A nanobody against UPF0434 protein BRADO0313: what makes a design better

How does a small antibody domain hold on to a bacterial protein, and which changes in it strengthen that hold? The target here is UPF0434 protein BRADO0313, and the binder is a nanobody. What follows describes computed structures and predicted shifts in binding, none of them measured. Whether any of these designs really binds is unknown.

Target sequence: MNAPLERPANSVDPKLLEILVCPMTKGPLEYDAARQELISRSAKLAYPIRDGIPIMLPEEARKID
Starting design: EVQLVESGGGVVQPGGSLRLSCVASRITIKDDAIAWYRQTPGNQRDWLATIADPDRIAYADSVKGRFTVSRDNAKNTVYLQMNSLRPEDTALYYCRDFFKAYWGQGTLVTVSS

Predicted starting complex, target first:
Amino acid sequence: MNAPLERPANSVDPKLLEILVCPMTKGPLEYDAARQELISRSAKLAYPIRDGIPIMLPEEARKID
Amino acid sequence: EVQLVESGGGVVQPGGSLRLSCVASRITIKDDAIAWYRQTPGNQRDWLATIADPDRIAYADSVKGRFTVSRDNAKNTVYLQMNSLRPEDTALYYCRDFFKAYWGQGTLVTVSS
């Protein structure tokens, strides 16, 4: 019924996501596929993913209230 | 200038082995998540492997069991040991420091009979 879809061209491998942590807090990250972001709730930052590649720089991150 | 420099590429027969090196200058990478990617012309870079800490390593399914990533902090270097190479492994290989957003210039691996 539900065959796995091909990953979108810019998706991040789930195995990579499992080992990445926030560079500021070492806390866990949440993947937001719709926004292409890695969210650090502990740092209140959303790190961008560009062309399937995480950009884990606080100065590039979107601030979350 | 900050650089990541890949080396160790070359031409090898199918079934052969190569060891790639990623040497960092002007930054210390011992606590960083360091990844290997590869790229063929006209395609995006494909993630292969990441070493975050000595105990936190992940591999893409396409290379698991054949490639091994390791780190030598005294040399500020990450390695990629590639075994059982196949023609589809032919690509330009890059290392990446996720916490500092750097790329190297790449090292070419060609696997052909």

Residues are numbered in order along each chain, not by an antibody scheme. How does the starting design sit? One part of it lies over a target helix. There the binder's Trp47 covers Asp13, Lys15 and Leu16, while Thr50 and Ala58, in the second binding loop (CDR2), rest near Ile19. Arg56 hydrogen-bonds to the backbone of Ile19, and the binder's Asp61 forms a salt bridge with the target's Lys15. The third loop, CDR3, reaches the target's own loops: Phe98 lies among Leu16, Leu20, Pro54 and Met56, Phe99 meets Pro23 and Met56, and Ala101 touches Leu57. Arg96 lies against Ile53 and hydrogen-bonds to the backbone of Pro54. Much of this target surface is nonpolar, with charged residues such as Lys15 at the helix.

1. What does a larger nonpolar side chain do at position 33, in the binder's first loop, CDR1? The mutation is A33L, and predicted binding is improved. Ala33 hardly reaches the target's Leu20, whereas Leu33 rests firmly against it. Phe99 also gains contact with Val21 and Lys26, though Thr50 loses Leu16. A likely reason is that leucine's added nonpolar surface suits Leu20. A33L is carried forward.

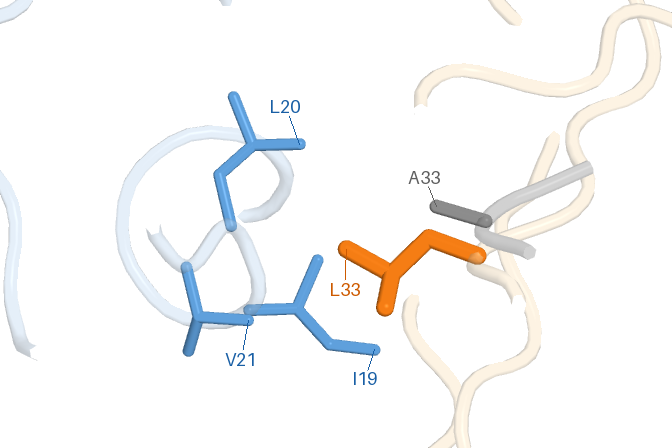
Close-up of A33L beside target residues Ile19, Leu20 and Val21, with the old side chain in gray, the new one in orange and the target in blue. The close-ups each come from a single predicted structure, whose polar contacts are dashed; the description keeps to bonds found in a majority of the models.

2. Does position 50, in CDR2, prefer a polar or a nonpolar side chain of similar size? T50V puts the question, and predicted binding is unchanged. Thr50 touches the target's Ile19; Val50 touches Ile19 and Leu16 as well. Meanwhile the neighboring Ala52 loses its contact with Ile19, so gain and loss may roughly cancel. The best design so far keeps Thr50.

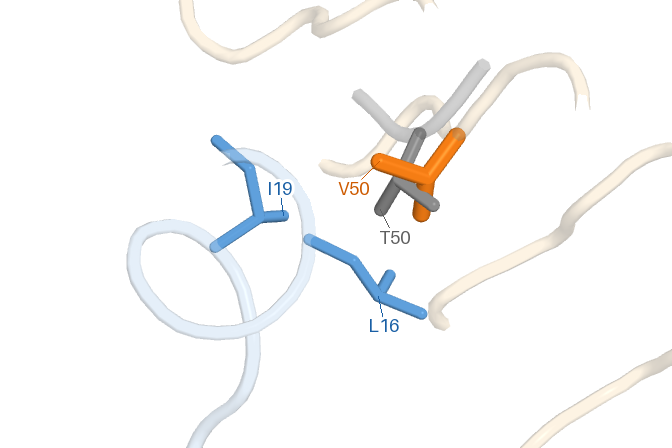
Close-up of T50V beside target residues Leu16 and Ile19.

3. Phe99 sits in CDR3. How does a still larger aromatic ring fare there? With F99W, predicted binding is reduced. Trp99 keeps Pro23 and Lys26 on the target but loses Val21, and the binder's Arg96 gives up its hydrogen bond to the backbone of Pro54. Perhaps tryptophan is simply too large to fit without disturbing its surroundings. The mutation is not kept.

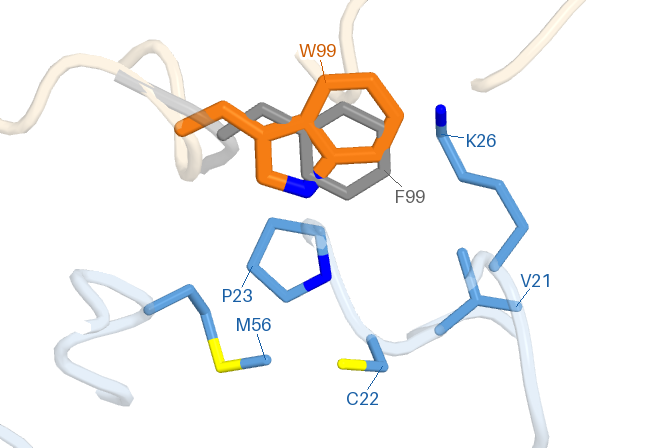
Close-up of F99W beside target residues Val21, Cys22, Pro23, Lys26 and Met56.

4. What if two loops change together, with a nonpolar residue entering CDR2 and a small polar one replacing an aromatic ring in CDR3? The trial is T50I/F98S, and predicted binding is improved. Ile50 touches Leu16 and Ile19, where Thr50 touched only Ile19. Phe98 had lain against Leu16, Leu20, Pro54 and Met56; Ser98 just grazes Met56. The contacts given up at position 98 do not explain a gain, and this trial alone cannot divide the credit. Both mutations are carried forward.

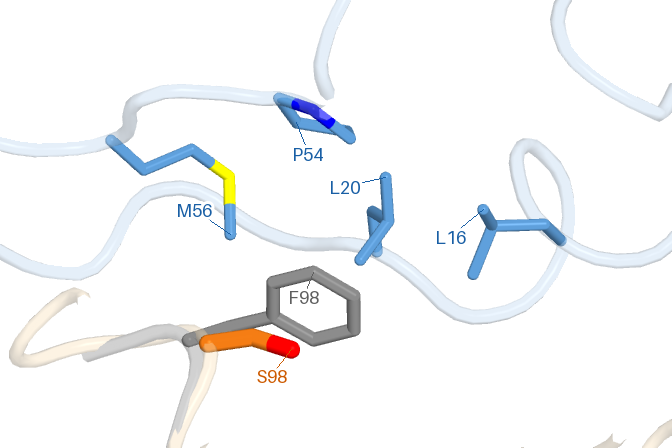
Close-up of F98S beside target residues Leu16, Leu20, Pro54 and Met56.

5. Ala58, near the end of CDR2, is small. Would a bigger nonpolar side chain serve better? The mutation is A58L, and predicted binding is greatly reduced. Curiously, Leu58 keeps the alanine's contacts with the target's Lys15 and Ile19, and Ala52 and Arg56 add contact with Ile19. The contacts therefore do not explain the loss; leucine's extra bulk may be poorly accommodated. Ala58 stays in the best design so far.

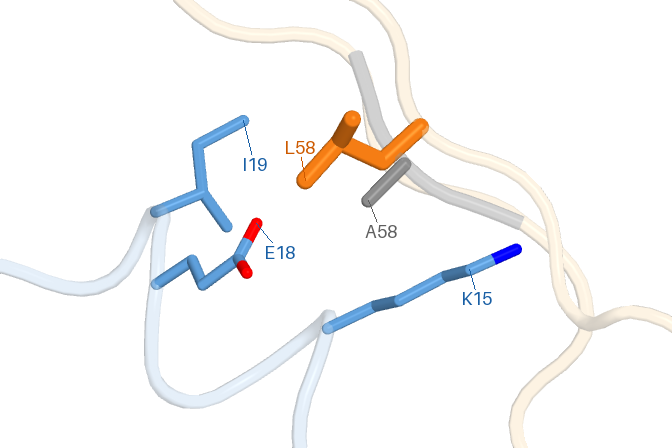
Close-up of A58L beside target residues Lys15, Glu18 and Ile19.

6. With Ile50 in place, which does position 98 favor, serine or the original phenylalanine? S98F restores the ring, and predicted binding is reduced. Phe98 regains Leu16, Leu20 and Pro54, while Ser98 has only its slight touch on Met56. This separates the earlier pair in part: beside Ile50, serine is predicted to be the better choice, although the contacts do not show why. What Ile50 contributes by itself remains untested. Ser98 stays.

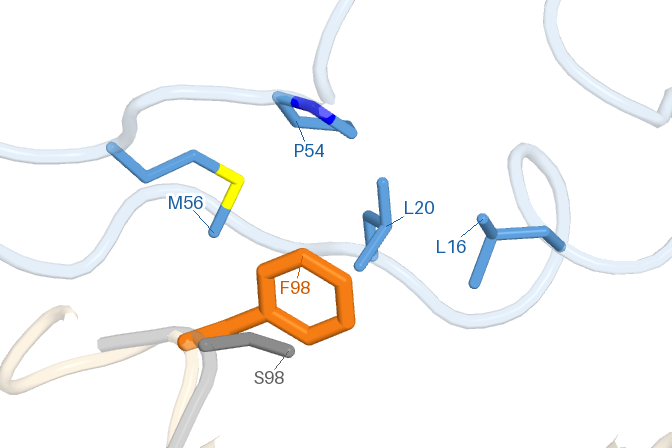
Close-up of S98F beside target residues Leu16, Leu20, Pro54 and Met56.

7. Isoleucine and methionine are both nonpolar. Are they interchangeable at position 50? I50M tests this, and predicted binding is greatly reduced. Met50 still meets the target's Leu16 and Ile19 and adds Leu20, and neighboring binder residues gain contacts too. Nothing in that list accounts for the drop. The safe reading is that being nonpolar is not enough here; side-chain shape may matter as well. The best design so far keeps Ile50.

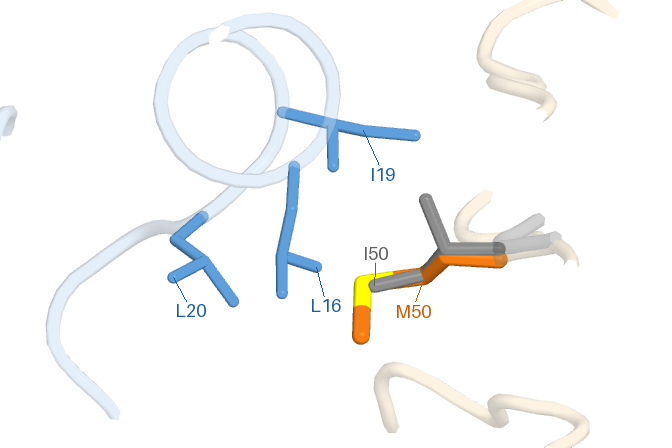
Close-up of I50M beside target residues Leu16, Ile19 and Leu20.

8. How much might rest on the binder's two arginines, Arg56 in CDR2 and Arg96 in CDR3? R56F/R96N replaces both, and predicted binding is greatly reduced. Before the change, Arg56 hydrogen-bonds to the backbone of Ile19, while Arg96 lies against Ile53 and hydrogen-bonds to the backbone of Pro54. The modelled position of the variant is too uncertain to read new contacts from. Losing those polar links may hurt, but the shares of the two mutations cannot be separated. Both arginines remain.

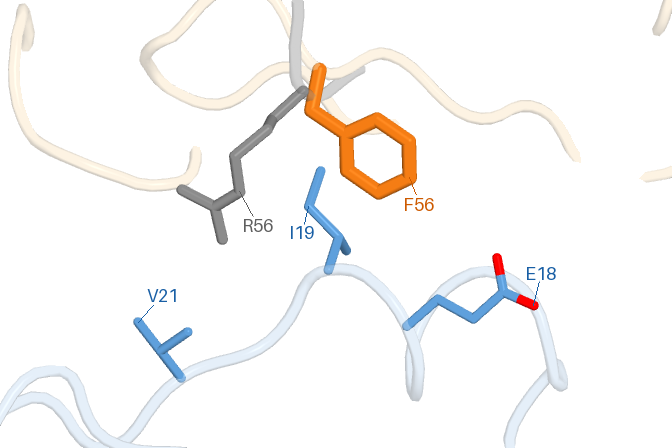
Close-up of R56F beside target residues Glu18, Ile19 and Val21.

9. What does one added hydroxyl do to the ring at position 99? In F99Y the aromatic ring stays, yet predicted binding is reduced. Phe99 lies against the target's Val21, Pro23, Lys26 and Met56. Tyr99 keeps Pro23 and Met56 and gains a hydrogen bond to the backbone of Val21, but it loses its contact with Lys26. The polar hydroxyl may suit this largely nonpolar patch less well, even with a new hydrogen bond. Phe99 is kept.

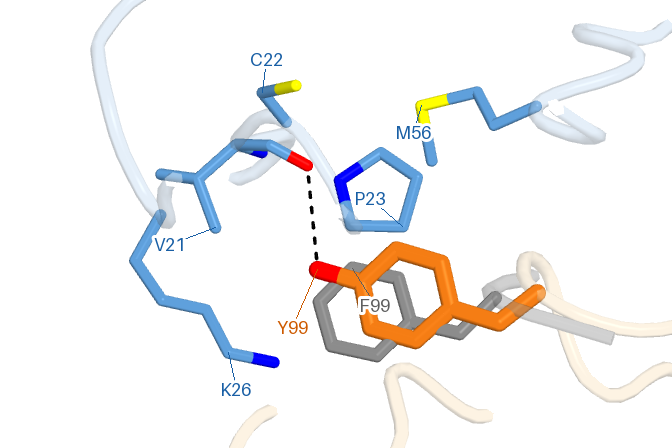
Close-up of F99Y beside target residues Val21, Cys22, Pro23, Lys26 and Met56.

10. Can position 50 carry a positive charge? The mutation is I50K, and predicted binding is greatly reduced. Ile50 rests against the nonpolar Leu16 and Ile19 of the target helix. No trustworthy placement is predicted for Lys50, so its new contacts cannot be described. A charged side chain is probably a poor match for that nonpolar pair. The best design so far is unchanged.

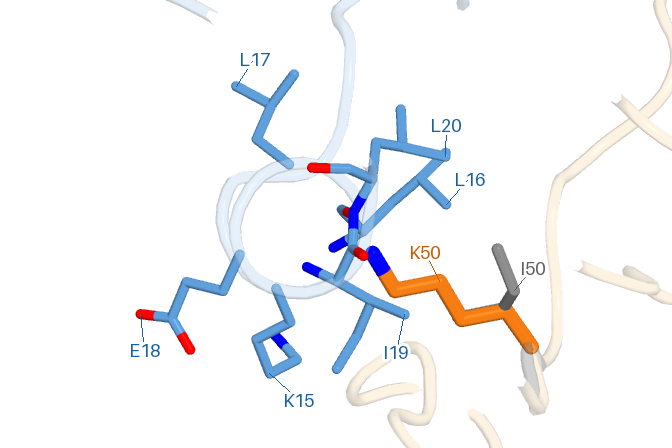
Close-up of I50K, laid onto the earlier design's pose, beside target residues Lys15, Leu16, Leu17, Glu18, Ile19 and Leu20.

11. Suppose CDR3 takes methionine at two places, one replacing a ring and the other a small alanine. What does F99M/A101M do? Predicted binding is greatly reduced. Met99 keeps Pro23 and Lys26 but loses Val21 and Met56 on the target. Met101 holds on to Leu57 and adds Ile55. Loss of the aromatic ring may contribute, but the two mutations arrive together, so neither can be blamed alone. Phe99 and Ala101 stay.

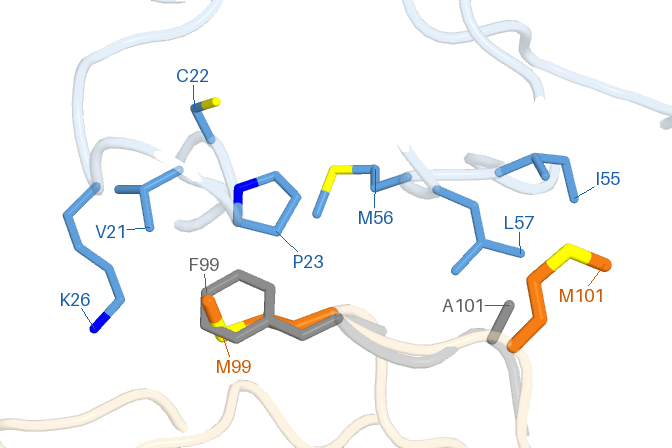
Close-up of F99M/A101M beside target residues Val21, Cys22, Pro23, Lys26, Ile55, Met56 and Leu57.

12. Is small size all that position 98 needs? S98A removes the serine hydroxyl and little else, and predicted binding is reduced. Both Ser98 and Ala98 only skim the target's Met56. Elsewhere Phe99 loses Val21 and Lys26, while Leu33 gains Ile19 and the framework residues Tyr37 and Arg45 gain Ile53. The losses around Phe99 may outweigh those gains. Ser98 remains in the best design so far.

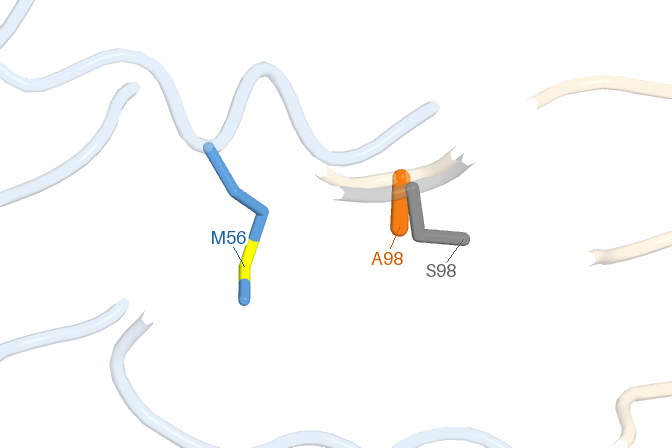
Close-up of S98A beside target residue Met56.

13. And if position 98 has no side chain beyond a hydrogen? The mutation is S98G, and predicted binding is reduced. Gly98, like Ser98, has only a faint contact with Met56, and Tyr37 gains Ile53, so the contacts offer no explanation. Still, phenylalanine, alanine and glycine all lack serine's polar hydroxyl, and all fare worse than serine here. Polarity may therefore matter, though no hydrogen bond to the target is seen. Serine is kept.

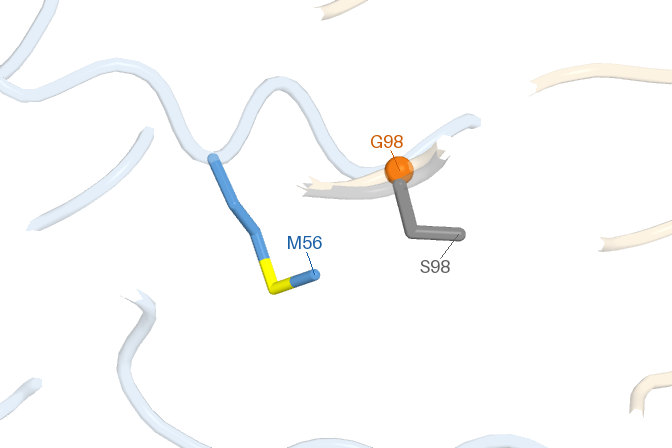
Close-up of S98G beside target residue Met56.

14. Now the same reduction in size at position 101, also in CDR3: what does A101G do? Predicted binding is improved. Ala101 rests against the target's Leu57, and Gly101 scarcely meets it. The gain comes despite a weaker contact, so the contacts do not explain it; a smaller residue may simply fit better here. A101G is carried forward.

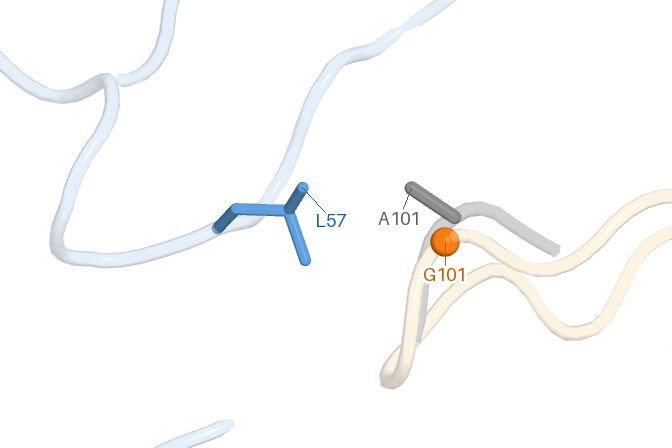
Close-up of A101G beside target residue Leu57.

15. With Gly101 in place, how do two neighboring aromatic residues behave in CDR3? S98F/F99Y supplies them, and predicted binding is greatly reduced. Phe98 reaches Leu16, Leu20, Pro54 and Met56, but Tyr99 keeps only Pro23 and Lys26, losing Val21 and Met56. Arg96 also loses its hydrogen bond to the backbone of Pro54. Each mutation had reduced predicted binding by itself in the earlier alanine-101 design, so the result is consistent, though the shares stay unknown. Neither is kept.

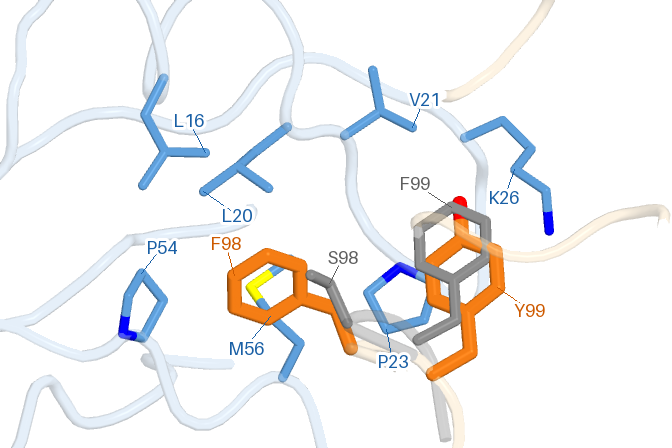
Close-up of S98F/F99Y beside target residues Leu16, Leu20, Val21, Pro23, Lys26, Pro54 and Met56.

16. Could position 33 use a long, positively charged side chain instead of leucine? The mutation is L33K, and predicted binding is greatly reduced. Leu33 rests against Leu20; Lys33 touches Ile19, Leu20 and Val21, and Arg56 gains a hydrogen bond to the backbone of Glu18. Phe99, however, loses Met56. Placing a charge among nonpolar residues is a plausible cost that the added contacts do not repay. Leu33 stays.

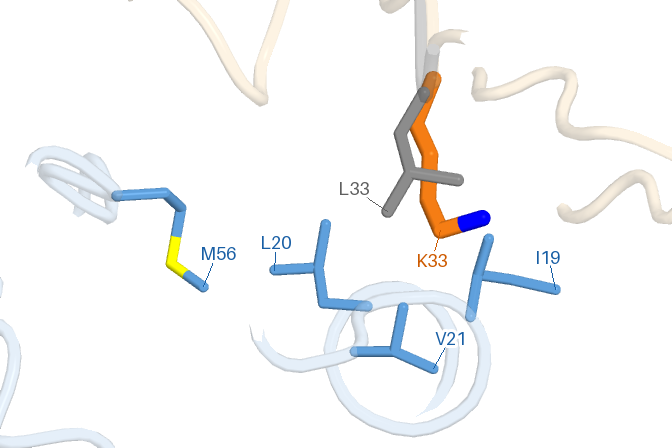
Close-up of L33K beside target residues Ile19, Leu20, Val21 and Met56.

Which design stands at the end? It is the one reached with A101G, carrying A33L/T50I/F98S/A101G relative to the start, and its predicted binding is greatly improved over the starting design.

Final design: EVQLVESGGGVVQPGGSLRLSCVASRITIKDDLIAWYRQTPGNQRDWLAIIADPDRIAYADSVKGRFTVSRDNAKNTVYLQMNSLRPEDTALYYCRDSFKGYWGQGTLVTVSS

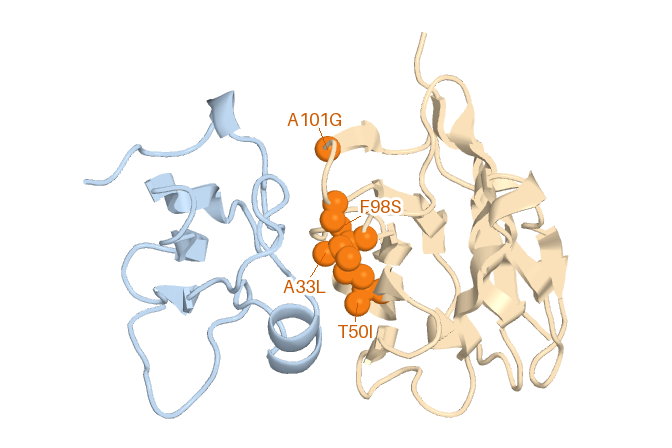
The whole final complex, with the target in pale blue, the binder in pale orange and the side chains that differ from the start as orange spheres.

What, then, does this target want from a binder? Along its helix, the predictions favor nonpolar side chains facing nonpolar residues: leucine at binder position 33 against Leu20, and isoleucine at 50 against Leu16 and Ile19. Lysine is strongly disfavored at both positions, and methionine at 50 is too. Position 58 favors a small alanine over leucine. Around these, Trp47 covers Asp13, Lys15 and Leu16, and Asp61 pairs its negative charge with Lys15; neither was varied, so their importance is inferred from contacts alone.

At the target's loops, phenylalanine at 99 is favored against Val21, Pro23, Lys26 and Met56. Tryptophan and tyrosine each do worse there, and methionine does worse in company with a second mutation. Position 98 favors serine over phenylalanine, alanine and glycine, for reasons the contacts leave open. Position 101 favors glycine over alanine, and methionine there was tried only as part of a pair. Arg56 and Arg96 are best kept for their hydrogen bonds to the backbones of Ile19 and Pro54, with the caution that they were replaced only together.

What should be avoided? The predictions speak against charge in the nonpolar patches, against extra bulk at 58, and against judging a mutation by its contacts alone. Several changes here add contacts and are still predicted to bind less well.